The starting design is a nanobody set against a DUF3892 domain-containing protein from Halorubrum.

Target sequence: MPNPDYVITEVSYDNDHSRITHVKRAVYDDSENTFGSESVTSRQTVVNSIESGDEYYTVPPDGNGGYTWGDSVDVVNINGEKFIRTDGNRVRGDNLGELPEF

Starting nanobody: QVQLVESGGGLVQAGGSLTLSCVASGRTFSTYNMGWFRQAPGKEREFVAAIGSSSRKTNYADSVKGRFTISRDDAKNTVYLQMNSLKPEETAVYYCAALKGLGFPYRVSSYNYWGQGTQVTVSS

Co-folded model of the target and the binder:
Amino acid sequence: MPNPDYVITEVSYDNDHSRITHVKRAVYDDSENTFGSESVTSRQTVVNSIESGDEYYTVPPDGNGGYTWGDSVDVVNINGEKFIRTDGNRVRGDNLGELPEF
Amino acid sequence: QVQLVESGGGLVQAGGSLTLSCVASGRTFSTYNMGWFRQAPGKEREFVAAIGSSSRKTNYADSVKGRFTISRDDAKNTVYLQMNSLKPEETAVYYCAALKGLGFPYRVSSYNYWGQGTQVTVSS
Repeated sequence: MPNPDYVITEVSYDNDHSRITHVKRAVYDDSENTFGSESVTSRQTVVNSIESGDEYYTVPPDGNGGYTWGDSVDVVNINGEKFIRTDGNRVRGDNLGELPEF
Repeated sequence: QVQLVESGGGLVQAGGSLTLSCVASGRTFSTYNMGWFRQAPGKEREFVAAIGSSSRKTNYADSVKGRFTISRDDAKNTVYLQMNSLKPEETAVYYCAALKGLGFPYRVSSYNYWGQGTQVTVSS
């Protein structure tokens, strides 16, 4: 069972759909398997949070009004530029899988 | 998979108290996070309070903090809402709800099962 510090429910991309600008995140409550207050959080805050040791997972919709566990979110550094990804690929671009967009 | 029946509603004067009960039947009550919601005439259903399945962690709407207390008794498959210092604007139908799995305990959309509701009327 995943036990992250935060979950990501939604993602916002720039106009080119090449870079994440913001996410919606919530604190994960492992004692209840529930989410705390949701907030719109900048890409840079997510990067800084992960680099400080916070653990993130995506939680896509399960199709029934609830959520299911997605994947852990990592920071990938390619030639000094940082990207946030769930697939482990060293590709120059952000990718959090298929999440609802806002 | 679970049926919820609220009771304890009624007419009370402002400043008074009521205790609402919600009895669950069907599958295991102890695995659900439980919540209370309310809907006043002409308004959307809104969050009141929630209580966790394992840790007993509670959440309250800001408007009721300090006056309302949610609790549960898993042996009786019952969740309670103690309402003190009631205000006329708290007149509403109060609903019990159950959440299974991942979700937001303060959101209507996260809850899978709902009771029929019990009317609370607070007179001035």

Residues are numbered sequentially along each chain, with no antibody numbering scheme. The structures, and every gain or loss in binding, come from computation and have not been checked by experiment.

CDR1 and CDR2 of the nanobody gather around an acidic turn of the target. Binder Asn33, Ser53, Ser54 and Ser55 hydrogen-bond to target Ser31 or Glu32, and binder Lys57 forms a salt bridge with target Asp29. CDR3 covers the neighboring surface, with binder Leu102 and Phe104 both against target Phe35 and Tyr67, and the backbone of binder Gly103 bonded to that of Phe35. Further along, binder Pro105 rests on target Thr34, binder Tyr106 lies over target Gly36 and Ser37, and binder Arg107 pairs with target Glu38.

## Design 1: position 104

Replacing binder Phe104 with Leu is predicted to destabilize the complex severely. In the parent sequence this CDR3 ring packs against target Thr9, Phe35, Glu38 and Tyr67, whereas the variant cannot be placed with confidence. Leucine is also hydrophobic, but it probably cannot reproduce the broad, flat face that phenylalanine offers. The parent sequence stays.

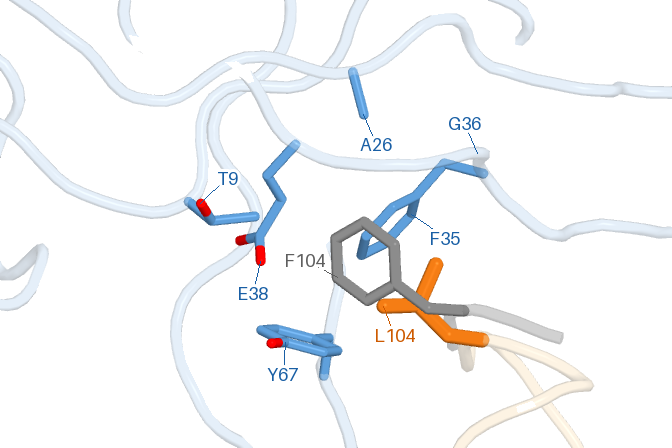
Binder Phe104 to Leu near target Thr9, Phe35, Glu38 and Tyr67, with the old side chain gray, the new one orange and the target's residues blue. The close-ups each come from a single predicted structure, whose polar contacts are dashed; the text follows the consensus of the predictions, so the two can differ.

## Design 2: position 52

With binder Gly52 changed to Glu, computed binding goes down sharply, and the replacement is dropped. The CDR2 glycine only grazes target Glu32, and the variant has no reliable pose. A likely explanation is that glutamate brings both bulk and negative charge to a spot beside an already acidic turn.

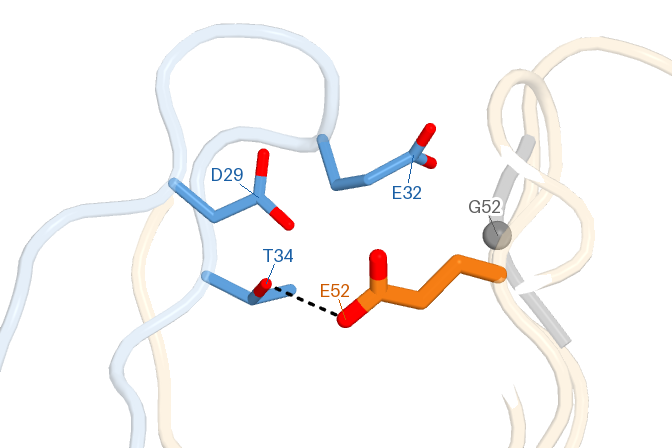
Binder Gly52 to Glu, with target Asp29, Glu32 and Thr34.

## Design 3: position 104

Binder Phe104 to Thr is computed to be strongly unfavorable. No dependable pose emerges to show what becomes of the packing on target Phe35 and Tyr67. Threonine is short and partly polar, so it presumably leaves much of that surface uncovered. Phe104 is retained.

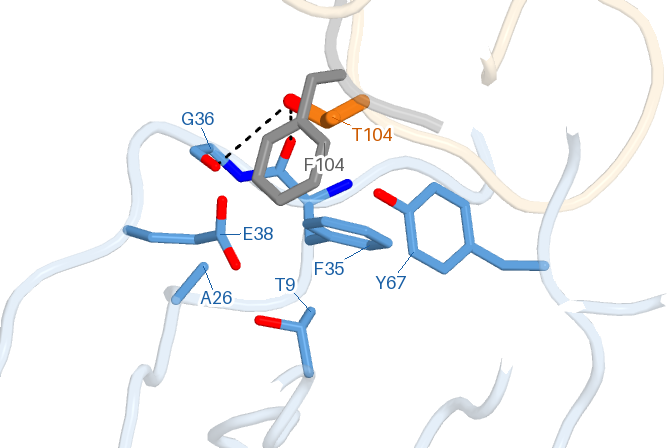
Binder Phe104 to Thr, with target Thr9, Ala26, Phe35, Glu38 and Tyr67.

## Design 4: positions 33 and 104

Changing binder Asn33 to Gln together with Phe104 to Ile is predicted to impair binding greatly, and neither is kept. The asparagine had bonded to the backbone of target Glu32, but the variant's placement is too uncertain to assign new contacts. The two effects cannot be separated, although the earlier results at 104 make loss of the ring a plausible cause.

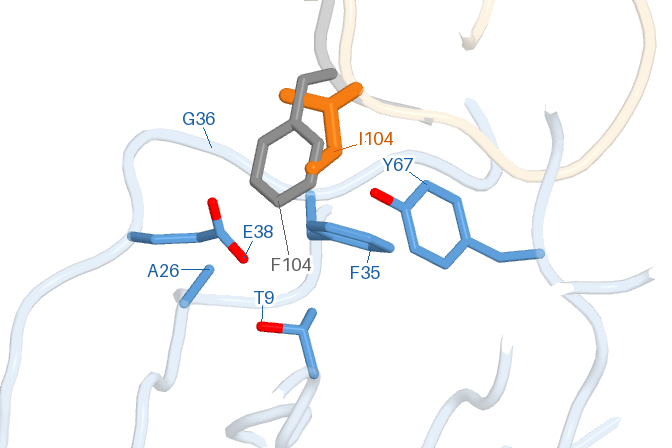
Binder Phe104 to Ile, with target Thr9, Ala26, Phe35, Glu38 and Tyr67.

## Design 5: positions 102 and 109

Binder Leu102 to Pro, combined with Ser109 to Gly, leaves computed binding essentially unchanged. Leucine packs against target Asn33, Phe35, Tyr67, Thr68 and Trp69, of which proline keeps only Phe35 and Trp69. Meanwhile Gly109 makes a backbone hydrogen bond with target Gly66, where serine merely brushed Gly65. Binder Ser53 also gains a bond to target Glu32, and binder Phe104 reaches target Gly36. These gains may offset the lost packing, but with no net advantage the parent sequence stands.

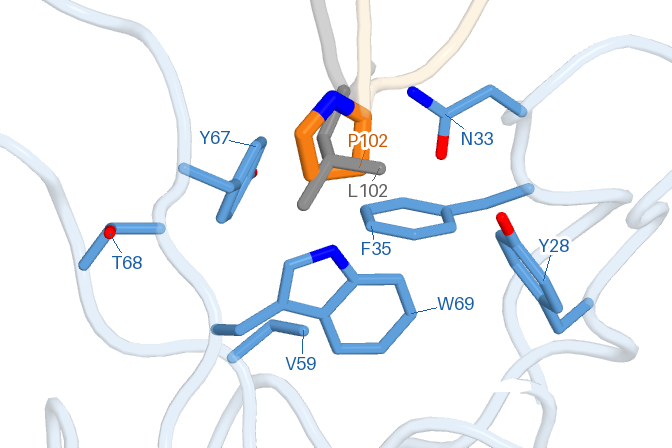
Binder Leu102 to Pro, with target Tyr28, Asn33, Phe35, Val59, Tyr67, Thr68 and Trp69.

## Design 6: position 103

A large predicted loss of binding follows when binder Gly103 becomes Ile. The glycine hydrogen-bonds, backbone to backbone, with target Phe35, and the variant finds no convincing pose. Such a bond needs the two chains close together, which a bulky, branched side chain probably prevents. The replacement is discarded.

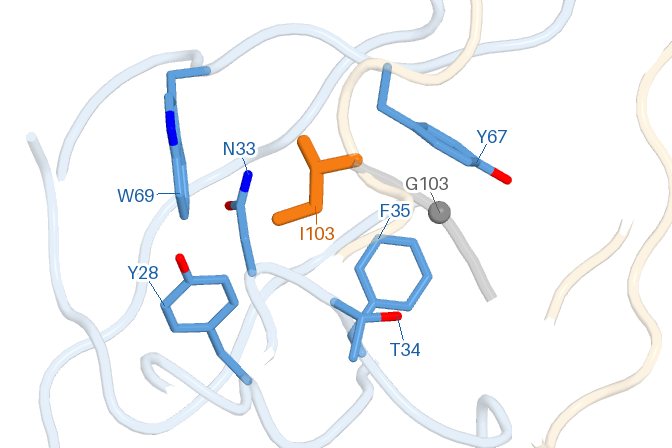
Binder Gly103 to Ile, with target Tyr28, Asn33, Thr34, Phe35, Tyr67 and Trp69.

## Design 7: positions 33 and 103

Binder Asn33 to Val with Gly103 to Ala is predicted to stabilize the complex. Valine gives up the hydrogen bond to the backbone of target Glu32 and makes only glancing contact with Glu32 and Thr34. Alanine preserves the backbone bond to target Phe35. In CDR2, binder Ser53 gains a hydrogen bond to Glu32 and binder Ser55 now packs against it. A methyl group may steady CDR3 without crowding it, though either replacement could be responsible. Both enter the parent sequence.

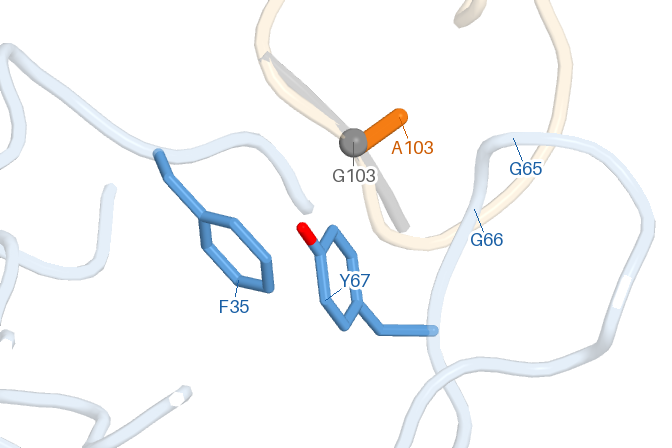
Binder Gly103 to Ala, with target Phe35, Gly65, Gly66 and Tyr67.

## Design 8: position 57

Exchanging binder Lys57 for Arg makes no appreciable difference to computed binding. Both side chains form the salt bridge with target Asp29, which suggests that either long, positive group can do this job. The parent sequence keeps its lysine.

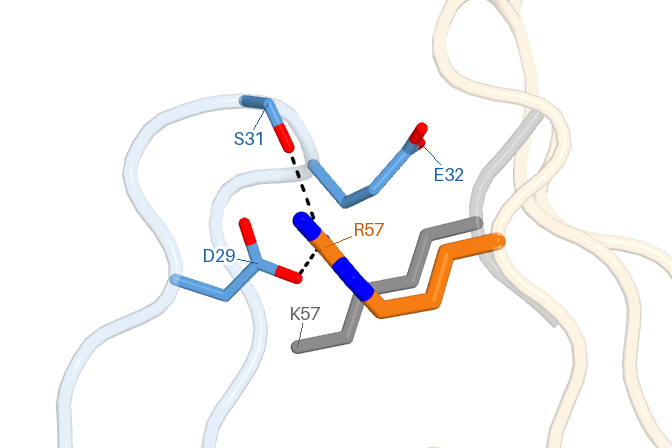
Binder Lys57 to Arg, with target Asp29, Ser31 and Glu32.

## Design 9: position 103

When binder Ala103 is replaced by Leu, computed binding drops steeply. Alanine holds the backbone bond to target Phe35, while the leucine variant yields no trustworthy pose. Leucine branches farther from the backbone than isoleucine does, so size seems to matter more here than where the branch falls. Alanine stays.

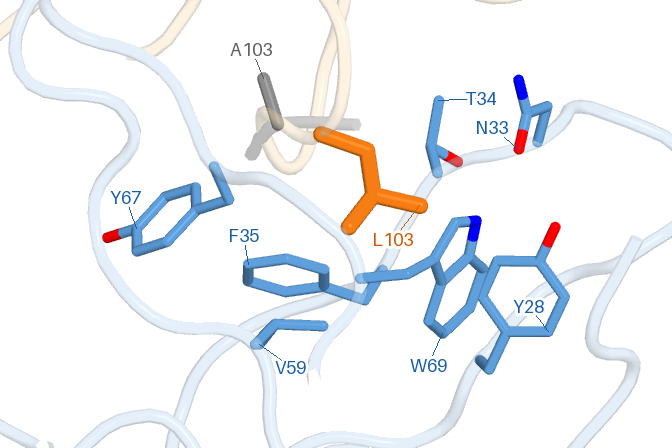
Binder Ala103 to Leu, with target Tyr28, Asn33, Thr34, Phe35, Val59, Tyr67 and Trp69.

## Design 10: position 53

Binder Ser53 to Arg is predicted to improve binding. The position keeps its backbone hydrogen bond to target Glu32. In place of serine's other bond to that residue, arginine bonds to its backbone and packs against it, while binder Ser55 loses its own packing there. A long, positive side chain plausibly suits this acidic turn, and Arg53 is carried forward.

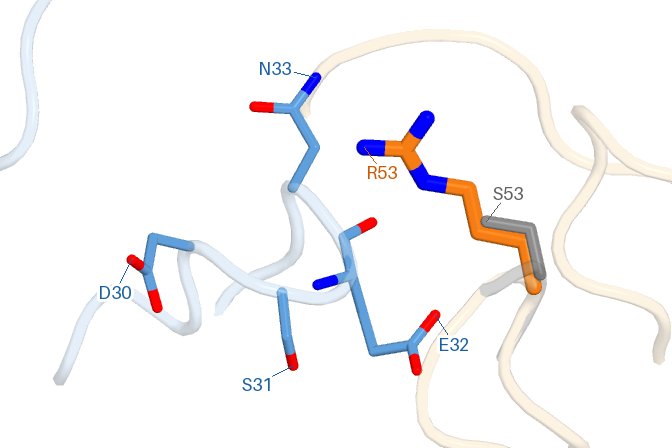
Binder Ser53 to Arg, with target Asp30, Ser31, Glu32 and Asn33.

## Design 11: position 103

Putting Met in place of binder Ala103 is computed to be highly unfavorable. The variant has no credible pose in which to look for the backbone bond to target Phe35. Methionine is unbranched and flexible, so this result strengthens the inference that there is simply too little room. The parent sequence is unchanged.

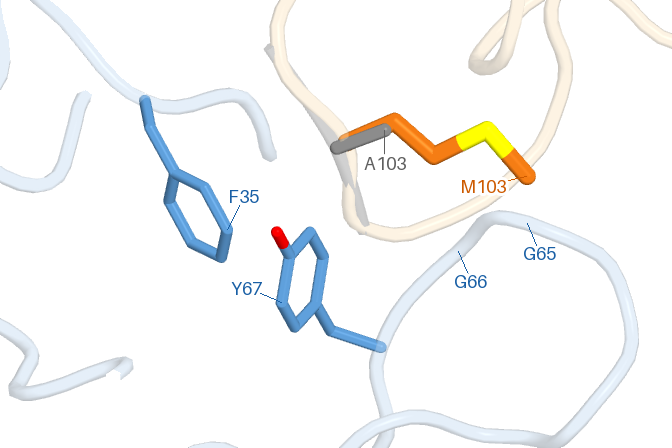
Binder Ala103 to Met, with target Phe35, Gly65, Gly66 and Tyr67.

## Design 12: positions 56, 57 and 109

Three binder replacements come together, Arg56 to Asp, Lys57 to Arg and Ser109 to Pro, and computed binding goes up. Arg56 had a backbone hydrogen bond to target Glu32, whereas Asp56 makes no persistent contact. Arg57 keeps the salt bridge to target Asp29 and adds a hydrogen bond to Ser31 and packing on Glu32. Pro109, like serine, only skims target Asn64 and Gly65.

Lys57 to Arg was neutral by itself in an earlier parent sequence, so it cannot simply take the credit. Its new neighbor may help position it, or proline may stiffen CDR3. All three are adopted.

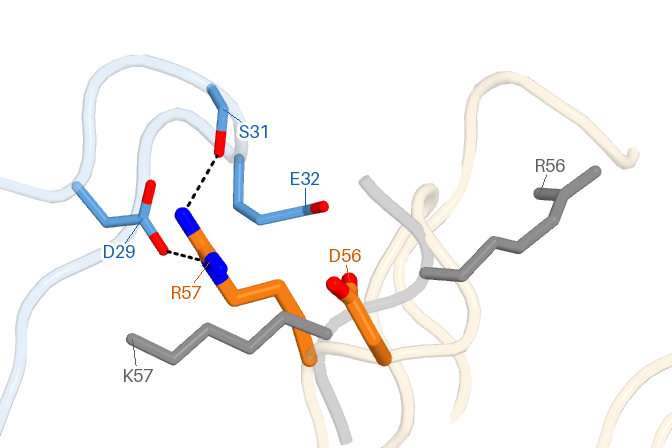
Binder Lys57 to Arg and Arg56 to Asp, with target Asp29, Ser31 and Glu32.

## Design 13: positions 57 and 106

Binder Arg57 to Asn, paired with Tyr106 to Arg, is predicted to destabilize the complex greatly. No pose is well supported. Asparagine lacks the charge for a salt bridge with target Asp29. Tyrosine had packed on target Gly36 and Ser37 and bonded to the backbones of Gly36 and Glu38, an arrangement arginine may not match. Either loss could account for the result, and both replacements are set aside.

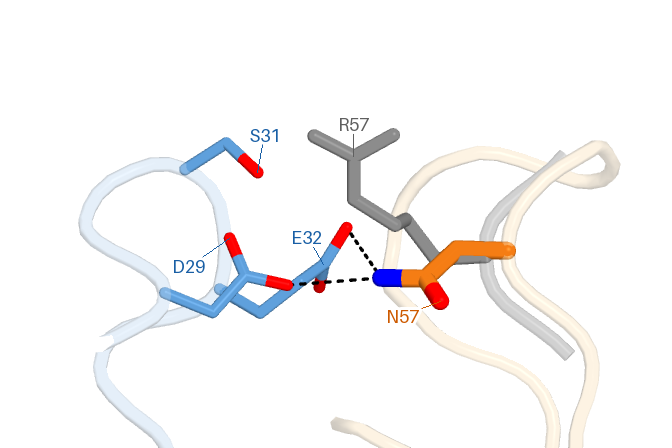
Binder Arg57 to Asn, with target Asp29, Ser31 and Glu32.

## Design 14: position 106

On its own, binder Tyr106 to Lys is predicted to impair binding severely. The variant cannot be positioned reliably, even though target Glu38 offers an opposite charge nearby. The exposed backbone around target Gly36 probably favors a flat ring with a hydrogen-bonding group over a flexible cation. Tyr106 remains.

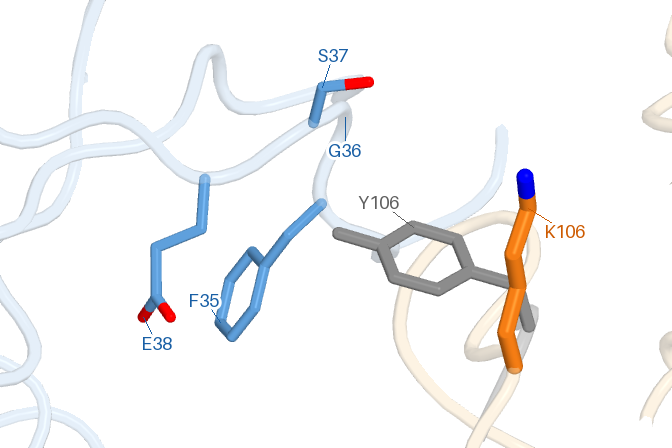
Binder Tyr106 to Lys, laid onto the parent sequence's pose, with target Phe35, Gly36, Ser37 and Glu38.

## Design 15: position 53

Binder Arg53 to Lys is computed to be favorable. In the current parent sequence, arginine forms a salt bridge with target Glu32 and bonds to the backbones of Ser31 and Glu32. Lysine gives these up, keeping only the bond from its own backbone to Glu32 and the packing on that residue. The contacts therefore do not explain the gain. Lys53 joins the parent sequence.

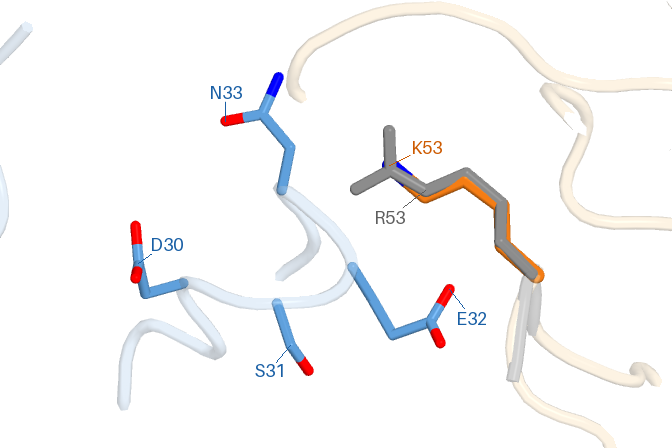
Binder Arg53 to Lys, with target Asp30, Ser31, Glu32 and Asn33.

## Design 16: position 102

Reducing binder Leu102 to Gly sends computed binding far down. Leucine here packs against target Tyr28, Asn33, Phe35, Tyr67, Thr68 and Trp69, and shares a backbone hydrogen bond with Tyr67. The variant has no secure pose. Proline, in a paired replacement, still covered Phe35 and Trp69, whereas glycine presumably leaves the aromatic patch bare and loosens the loop. Leucine is kept.

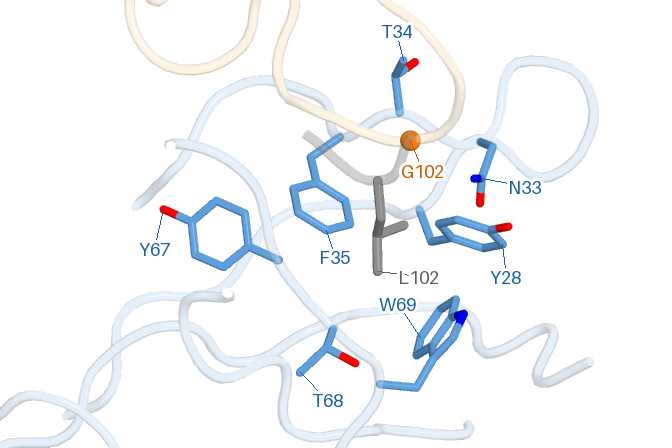
Binder Leu102 to Gly, laid onto the parent sequence's pose, with target Tyr28, Asn33, Phe35, Tyr67, Thr68 and Trp69.

## What this target wants from a binder

Design 15 is the best overall, with a confidently modelled interface and predicted binding far above that of the start. It carries Val33, Lys53, Asp56, Arg57, Ala103 and Pro109.

Its sequence: QVQLVESGGGLVQAGGSLTLSCVASGRTFSTYVMGWFRQAPGKEREFVAAIGKSSDRTNYADSVKGRFTISRDDAKNTVYLQMNSLKPEETAVYYCAALKGLAFPYRVPSYNYWGQGTQVTVSS

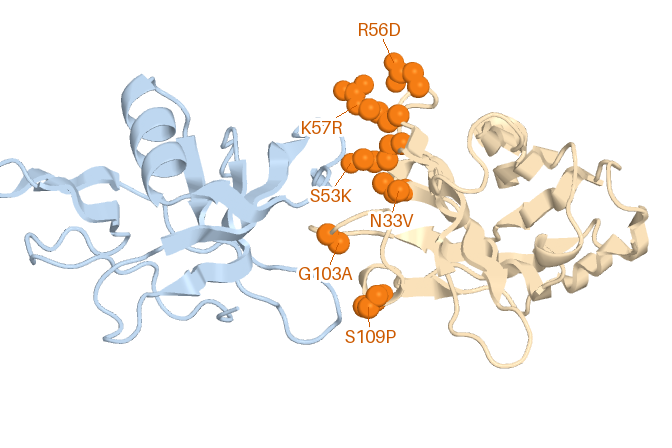
The whole final complex, with the target pale blue, the binder pale orange and side chains that differ from the start as orange spheres.

The predictions favor a CDR3 fitted closely around target Phe35 and Tyr67. Binder position 102 wants a hydrophobic side chain, with leucine covering more than proline. Position 103 needs to stay small, alanine or glycine, so its backbone can meet Phe35. Phenylalanine is preferred at 104 and tyrosine at 106. Binder Pro105 on target Thr34 and binder Arg107 paired with target Glu38 complete this surface, though neither was varied.

At the target's acidic turn from Asp29 to Glu32, the predictions favor long, positive side chains in CDR2: lysine at 53, and arginine or lysine at 57 to pair with Asp29. Backbone bonds from binder positions 53 and 54 also hold Glu32. Val33, Asp56 and Pro109 arrived only in combinations and make little direct contact, so their individual worth is unknown.

The replacements to avoid, on these predictions, are glutamate at 52, glycine at 102, anything bulky at 103, a smaller nonaromatic side chain at 104, and a positive one in place of the ring at 106.